Designing a nanobody against gamma-glutamylcyclotransferase

A proline on a strand of the target, gamma-glutamylcyclotransferase, offers its rigid nonpolar ring to a tryptophan and two leucines of the starting nanobody. All structures here, and all verdicts on binding, are computed rather than measured.

Target sequence: MSSARYYIAYGSNLNLEQMKMRCSTAEVVGASEFKGYRLVFKGALTNAYATIEECTDGAVPVLIWSLKPQDEKALDRYEGYPRFYFKEMHTVVVNNEPVEAMVYIMNKECKEGIPSGNYYNTIMKGYKDNGLSTEYLEQALKECVKNVNGK

Starting binder: EVQLVESGGGLVQAGGSLRLFCAASGFTLSDYTMSWLRQAPGKRREWVALIDSRGITYYADSVKDRFTISRDNAKNTVSLQMNSLKPEDTAIYFCARGKRNRGGLRVLEADYWGQGTQVTVSS

Computed backbone of the complex, before any changes:
């Protein structure tokens, strides 16, 4: 039988109001840092969505949620799992304890793009609401603009 | 047979440094998350540091920026460099292998650990 599990959010699901609408029974466990990845925007040239890519020295600020099975089922629909995003299980530390948590990662065939202003601002509000360092998000935007324009 | 043997403990003055070693046998160390835990007299065992199979490291808040976990695949060893030691770091230190999990709301558990090595930091 499926059970509740931890979930690593790094994009629009950092936004507490949005997550309350998507997953009414999900609960915040705490903020953390997901190491070994960097934040990037992919999936469409001008309306890209957040994902993460492996990066040995990188880190991504995250919020850890506890999800009931119905919450994960709802998220699977929003994320377009398994076609648009797939799932991985990783170790992450939250509240000074290591846990195993699920994370959605976008299909690797997707190309870099620039997020819409509204989508970016939704994520930025999530950063601010959870006390996450906004430099990570700002750097991700700077890099995607650089990479899109330099290609 | 899986075995983990800690070494390198001892007595050190506050502000000093010490390096612990964990020799692993019976498995390939780099296939697992490996952790250091510690237990002071009369206290619960607490997590100190981990290194996952990808080589990504995490540290407890109390030791961050002072301790460094590393792995030597050729020797099948994990080490813990401990700098700027404080009396509150006094404990028995254990090397542990992380239990593989598929999900659930659980703290990462160890399935094997060693006998430990004593670290004593004098004030």
């Amino acid at each position: 039988m499926s059970s509740a599990r931890y979930y690593i959010a790094y994009g629009s699901n950092l936004n507490l109001e949005q997550m309350k609408m998507r997953c009414s029974t999900a609960e915040v466990v705490g903020a953390s840092e997901f190491k070994g990845y960097r934040l990037v925007f992919k999936g469409a040239l001008t309306n890209a969505y957040a994902t993460i890519e492996e990066c040995t020295d990188g880190a991504v600020p995250v919020l850890i949620w506890s999800l009931k099975p119905q919450d994960e089922k709802a998220l699977d629909r929003y994320e377009g799992y398994p076609r648009f995003y797939f799932k991985e299980m990783h170790t992450v530390v939250v509240n000074n304890e290591p846990v195993e948590a699920m994370v959605y990662i976008m299909n690797k065939e997707c190309k870099e793009g620039i997020p819409s202003g509204n989508y970016y601002n939704t994520i930025m509000k999530g950063y601010k609401d959870n006390g996450l360092s906004t430099e990570y998000l700002e750097q991700a935007l700077k890099e995607c603009v650089k990479n899109v324009n330099g290609k | 047979e899986v075995q983990l043997v800690e070494s390198g403990g001892g007595l050190v003055q506050a502000g000093g440094s010490l390096r612990l070693f964990c020799a692993a046998s019976g498995f390939t160390l780099s296939d697992y998350t490996m952790s250091w835990l510690r237990q002071a007299p009369g206290k619960r065992r607490e997590w100190v540091a981990l290194i996952d199979s990808r080589g990504i490291t995490y540290y407890a808040d109390s030791v961050k920026d002072r301790f460094t976990i590393s792995r030597d695949n050729a020797k099948n060893t994990v080490s813990l460099q401990m700098n700027s030691l404080k009396p509150e770091d006094t404990a028995i230190y254990f090397c542990a292998r992380g239990k593989r999990n598929r999900g659930g709301l659980r703290v990462l558990e160890a399935d094997y650990w060693g006998q430990g090595t004593q670290v004593t930091v004098s004030s």

Numbering is sequential along each chain. Each variant edits the reference, the best binder so far.

Problem. Binder I56 rests against target K35 and G36, T57 hydrogen-bonds through its backbone to that lysine, G104 grazes target R5, and L105 covers target A4, R5, Y6 and S66. Do I56T, T57Q, G104A and L105D make a weaker binder?

Solution. Yes, far weaker by prediction, with no reliable placement on the target. Swapping two packing side chains for polar ones is a plausible cause.

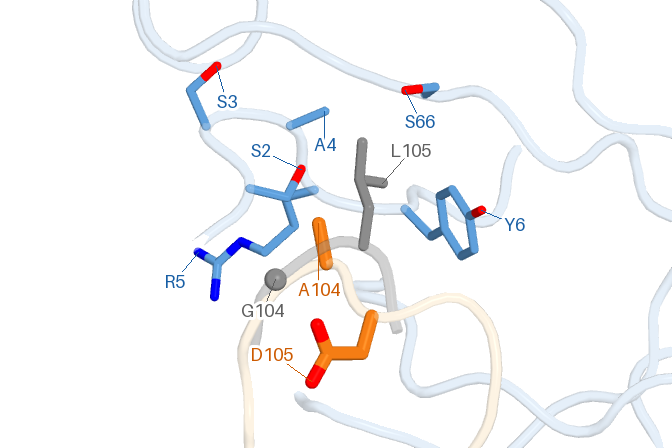
L105D and G104A near target A4, R5, Y6 and S66, with old side chains gray, new ones orange and target residues blue. The close-ups each come from a single predicted structure, whose polar contacts are dashed; only those that persist from model to model count as bonds in the text.

Problem. Binder R54 hydrogen-bonds to the backbone of target K35, where I56 also packs. Is binding better or worse with R54S and I56E?

Solution. Much worse; predicted binding drops and no clear pose emerges. Serine may be too short for the bond, and glutamate too polar for the packing.

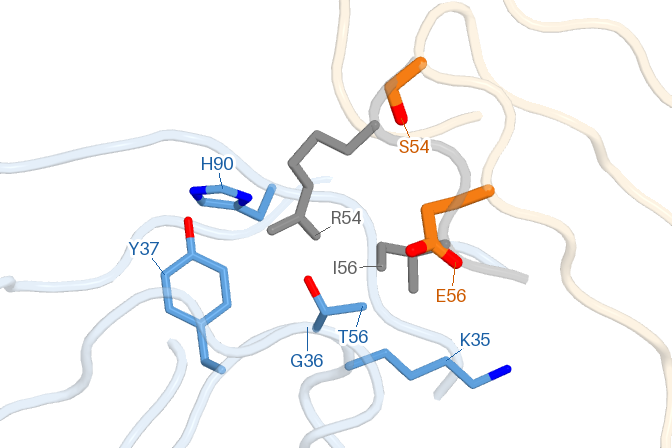
R54S and I56E near target K35, G36 and Y37.

Problem. Binder R54 bonds to target K35, Y58 lies against target K35 and V93, and N101 and V107 brush target E100 and P98, respectively. Is binding better after R54G, Y58H, N101R and V107I?

Solution. No, it is predicted to be worse. R101 gains a salt bridge to target E100 and I107 meets target T91 and P98, but positions 54 and 58 release target K35, and binder L108 loses its backbone bond to target P98. The losses apparently outweigh the gains.

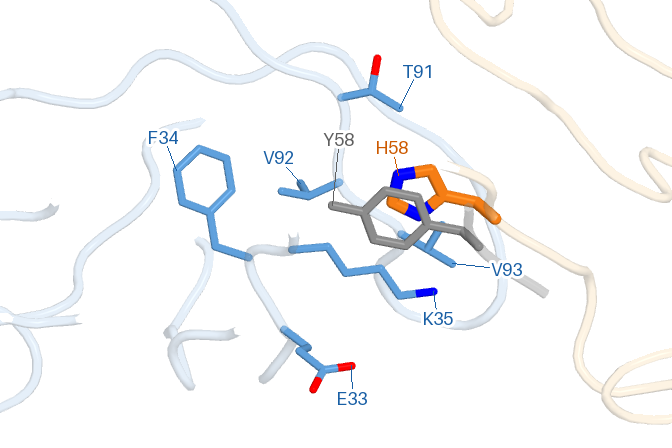
Y58H near target K35, T91 and V93.

Problem. Binder R54 bonds to target K35, G104 and V107 only skim the surface, and A110 has no lasting contact. What is the net effect of R54Y, G104R, V107K and A110Y?

Solution. A net gain in predicted binding, making this the reference. Y54 packs against target H90, and binder T33 gains a hydrogen bond to target T91, while the other new residues touch lightly. Ring packing may explain the gain, though no edit is isolated.

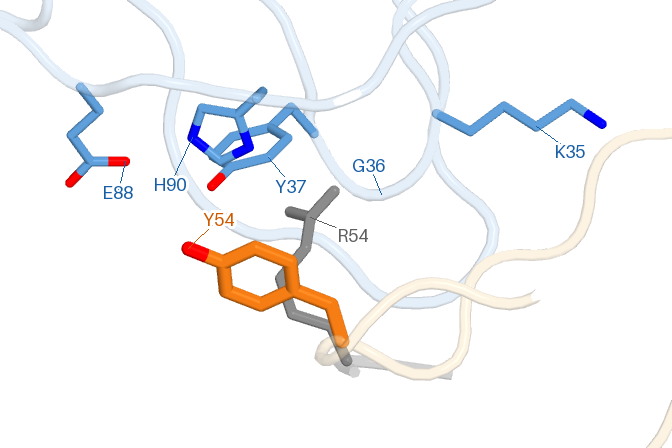
R54Y near target K35 and H90.

Problem. Binder R102 brushes target M89 and E100. Does R102T make the binder stick better?

Solution. No, predicted binding stays roughly level, and the reference stands. T102 has no stable contact. Binder G103 gains a backbone bond to target R5, perhaps offsetting the contacts that T33 and L108 lose with target T91 and E100.

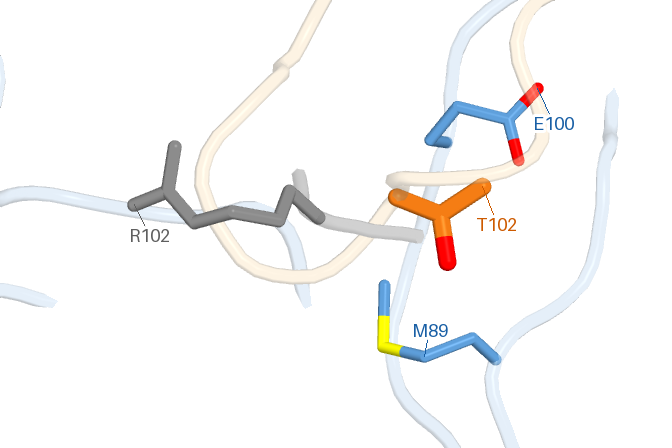
R102T near target M89 and E100.

Problem. Binder T33 hydrogen-bonds to target T91. Does T33I weaken binding?

Solution. Yes, the variant is predicted to be weaker. I33 only grazes target T91 and E100, and binder L108 leaves that glutamate. Losing the threonine hydroxyl probably costs something here, although binder Y58 gains a bond to the target T91 backbone.

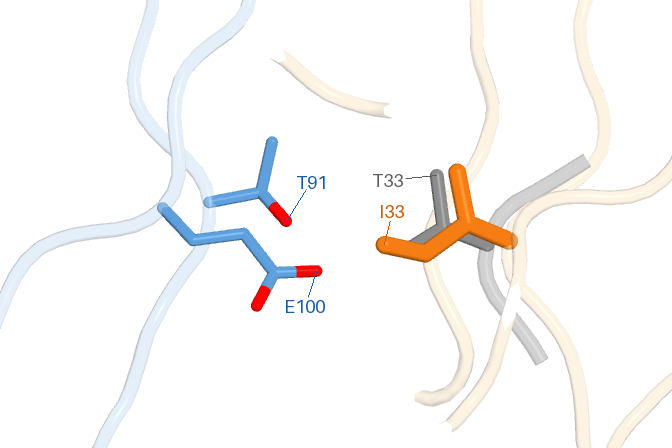
T33I near target T91 and E100.

Problem. Binder Y58 contacts target K35 and V93, G103 and R106 touch lightly, and L108 packs against target P98 and E100, pairing backbones with the proline. Do Y58H, G103D, R106K and L108D bind better or worse?

Solution. Far worse in the prediction, without a dependable pose. Aspartate at 108 would put negative charge beside a nonpolar ring and a glutamate, though any of the edits could contribute.

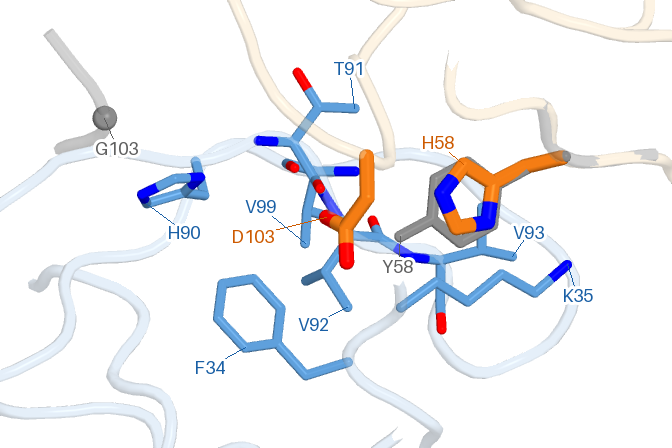
Y58H and G103D, laid onto the earlier pose, near target K35, T91 and V93.

Problem. Binder Y58 rests on target K35 and V93, while R102 skims target M89 and E100. Is binding better after Y58H and R102T?

Solution. Better, yes, as computed, and both edits enter the reference. H58 keeps the same partners, and T102 grazes target E100. Since R102T alone is neutral, histidine seems to make the difference in this pairing, but the contacts do not show why.

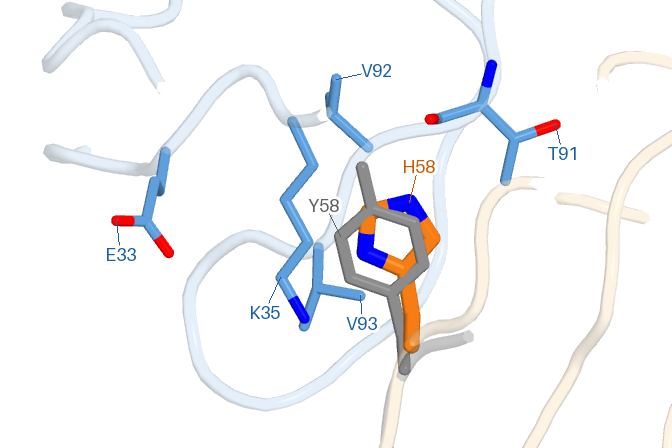
Y58H near target K35, T91 and V93.

Problem. Binder H58 contacts target K35 and V93. R106 now lies along target A4, R5 and Y6 and pairs backbones with target E100, while K107 brushes target P98 and L108 packs against it. What is the net effect of H58Q, R106Y, K107F and L108D?

Solution. A large predicted loss, leaving the pose uncertain. Disturbing several packing sites together is probably too much.

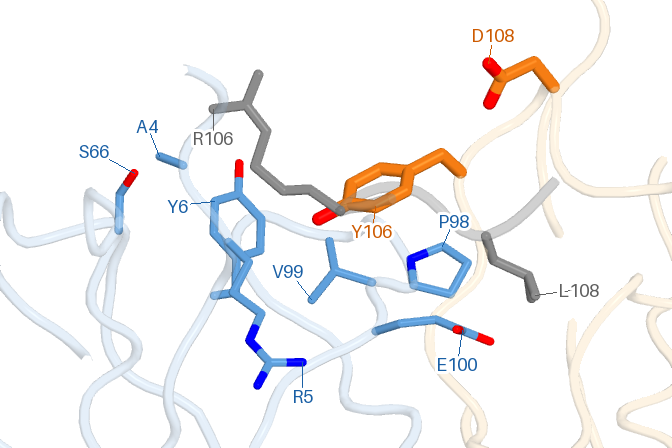
R106Y and L108D, laid onto the earlier pose, near target Y6, P98 and E100.

Problem. Binder L108 sits against target P98. Does L108R improve the grip?

Solution. No, modelled binding stays about where it was, so leucine remains. R108 forms a salt bridge with target E100, and binder H58, T102 and L105 add contacts. The cost of stripping water from the charges may cancel these gains.

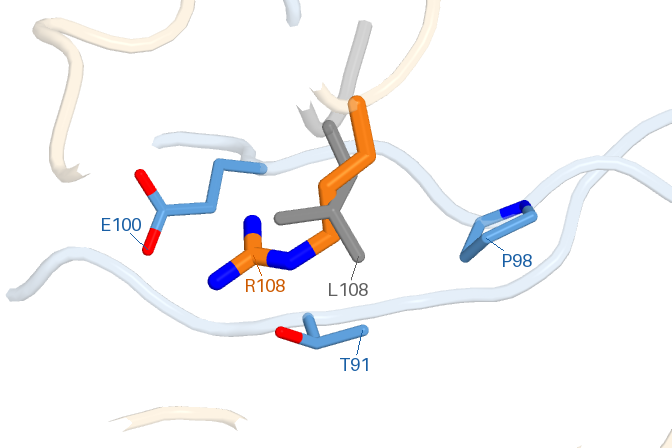
L108R near target P98 and E100.

Problem. Binder I56 and T57 hold target K35, while L108 packs against target P98 and Y110 brushes it. Do I56R, T57Y, L108Y and Y110M make a weaker binder?

Solution. Yes, much weaker by prediction. R56 shifts to target Y37, Y57 loses the backbone bond, Y108 merely grazes the surface and M110 has no lasting contact. Binder H58 also leaves target K35, suggesting that the hold around this lysine unravels.

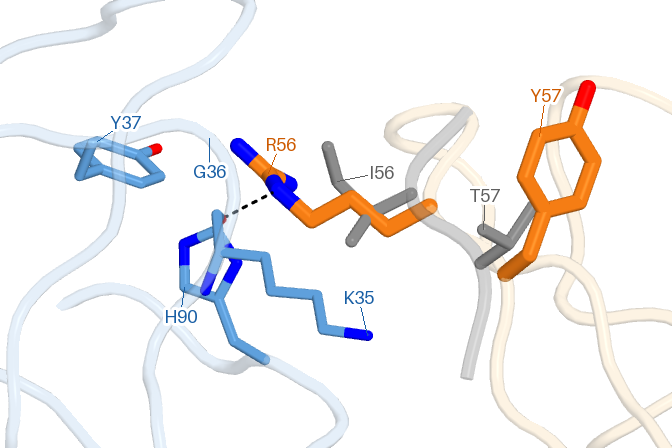
I56R and T57Y near target K35 and Y37.

Problem. Binder H58 packs against target K35 and V93, and R104 skims the target's N-terminus. Is binding better or worse with H58D and R104L?

Solution. Far worse, as computed, with no trustworthy pose. Despite the nearby lysine's charge, aspartate probably cannot replace a ring's packing, although R104L may share the blame.

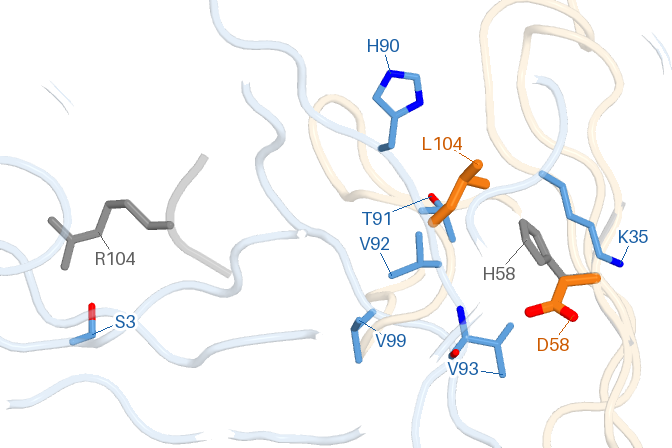
R104L and H58D, laid onto the earlier pose, near target S3, K35 and V93.

Problem. Binder Y54 rests on target H90, while R104, L105 and Y110 make glancing contacts. Is binding better after Y54R, R104G, L105Y and Y110A?

Solution. No, predicted binding is worse. R54 hydrogen-bonds to target G36 and Y37, and the other new residues touch little or nothing. Those bonds may be a poor trade for ring packing.

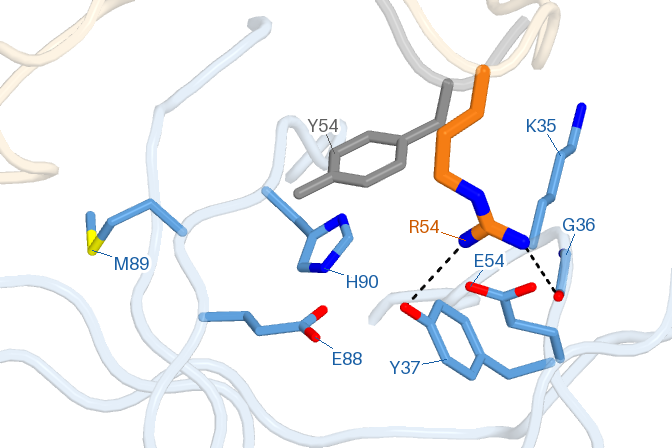
Y54R near target G36, Y37 and H90.

Problem. Binder Y54 and I56 pack against target H90 and K35, respectively, and the G103 backbone bonds to target R5. What is the net effect of Y54T, I56Y, G103D and Y110M?

Solution. A large net loss in predicted binding, with no settled pose. Removing the ring at 54, crowding 56 or restricting the flexible glycine position could each contribute.

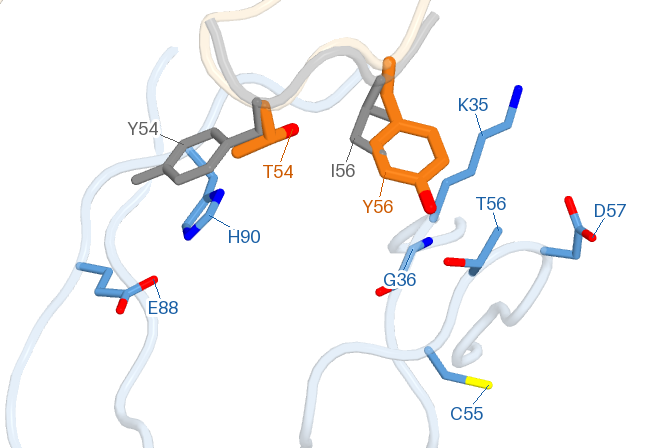
I56Y and Y54T near target K35 and H90.

Problem. Binder T33 now only grazes target T91. Does T33I make this reference stick better?

Solution. Yes, predicted binding improves, and the edit is kept. I33 packs against target E100. In the earlier background this edit sacrifices a hydrogen bond; here there is none to lose, which probably lets the larger side chain pay off.

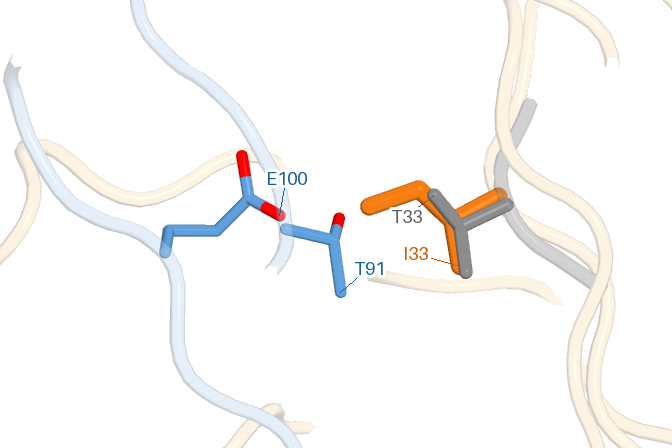
T33I near target T91 and E100.

Problem. The backbone of binder T57 hydrogen-bonds to target K35. Does T57P weaken binding?

Solution. Not weaker, just about equivalent by prediction, and threonine stays. Proline, lacking an amide hydrogen, loses the bond, and binder H58 loses its target K35 packing and T91 bond. A new bond from Y54 to the target M89 backbone may compensate.

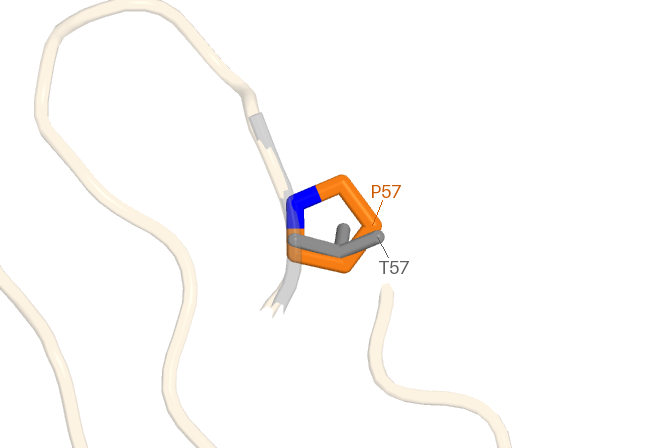
T57P, with no target residue close enough to draw.

Problem. Binder T57 bonds to target K35, while N101 has no regular partner. Is binding better or worse with T57P and N101S?

Solution. Worse; computed binding drops. The shifts seen with proline recur, S101 brushes target E100, and binder L108 loses its backbone bond to target P98. Since T57P alone is neutral, serine is the likelier cause.

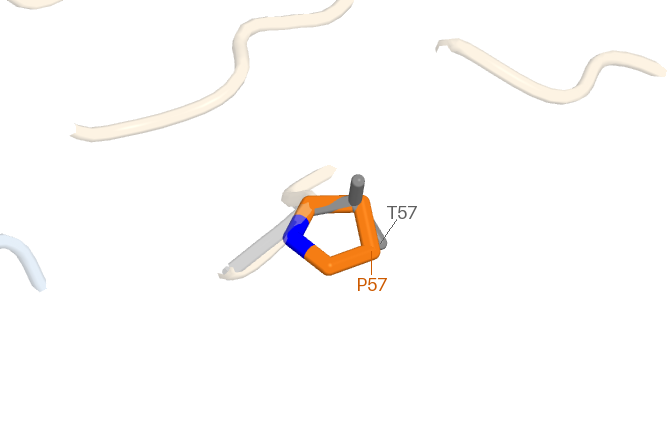
T57P, with no target residue near enough to show.

Problem. Binder N101 makes no lasting target contact. Is binding better after N101S alone?

Solution. No, it is predicted to be worse. S101 hydrogen-bonds to and packs against target E100, yet binder H58 leaves target K35. Asparagine may support the loop's shape, but the contacts do not settle this.

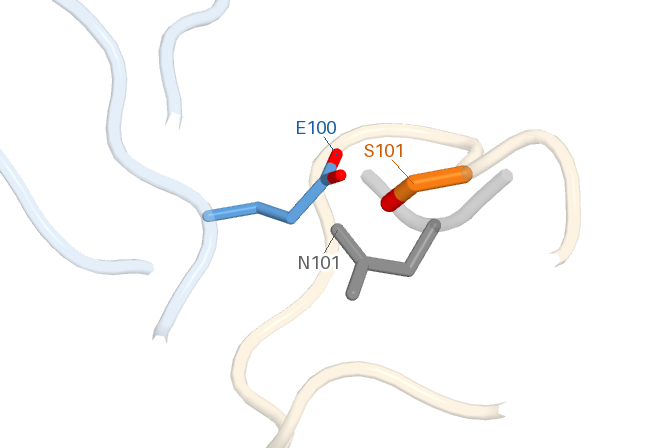
N101S near target E100.

The best design carries T33I, R54Y, Y58H, R102T, G104R, V107K and A110Y. It is predicted to bind far better than the start, with a confidently modelled interface.

Final binder: EVQLVESGGGLVQAGGSLRLFCAASGFTLSDYIMSWLRQAPGKRREWVALIDSYGITHYADSVKDRFTISRDNAKNTVSLQMNSLKPEDTAIYFCARGKRNTGRLRKLEYDYWGQGTQVTVSS

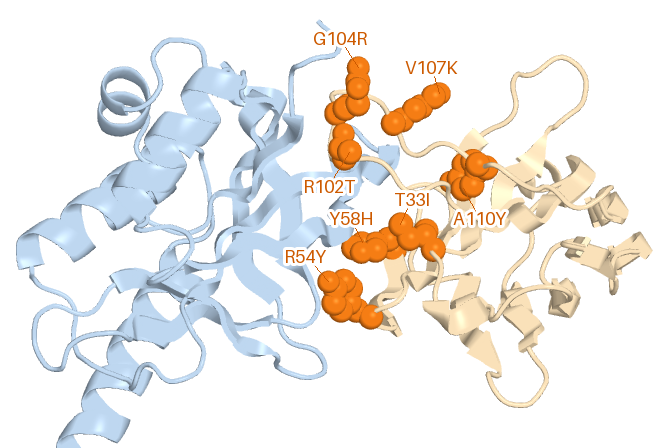
The final complex, with the target pale blue, the binder pale orange and side chains that differ from the start as orange spheres.

The predictions favor rings and nonpolar side chains against this target's strands. In CDR2, that means tyrosine at 54 against target H90, isoleucine at 56 against target K35, and histidine at 58 across target K35, T91 and V93. Binder W47, L50 and L108 surround target P98, though arginine is tolerated at 108. Isoleucine at 33 helps in the background where threonine makes no hydrogen bond to the target. Backbone bonds complete the interface, from binder 57 and 61 to target K35 and N96, and from CDR3 to target A4, R5, Y6 and P98.

The predictions disfavor serine at 101 and new acidic residues at 56, 58, 103, 105 or 108. Every variant adding such an acid loses a reliable pose, though always alongside other edits. A new salt bridge or hydrogen bond to target E100 is not enough to improve predicted binding.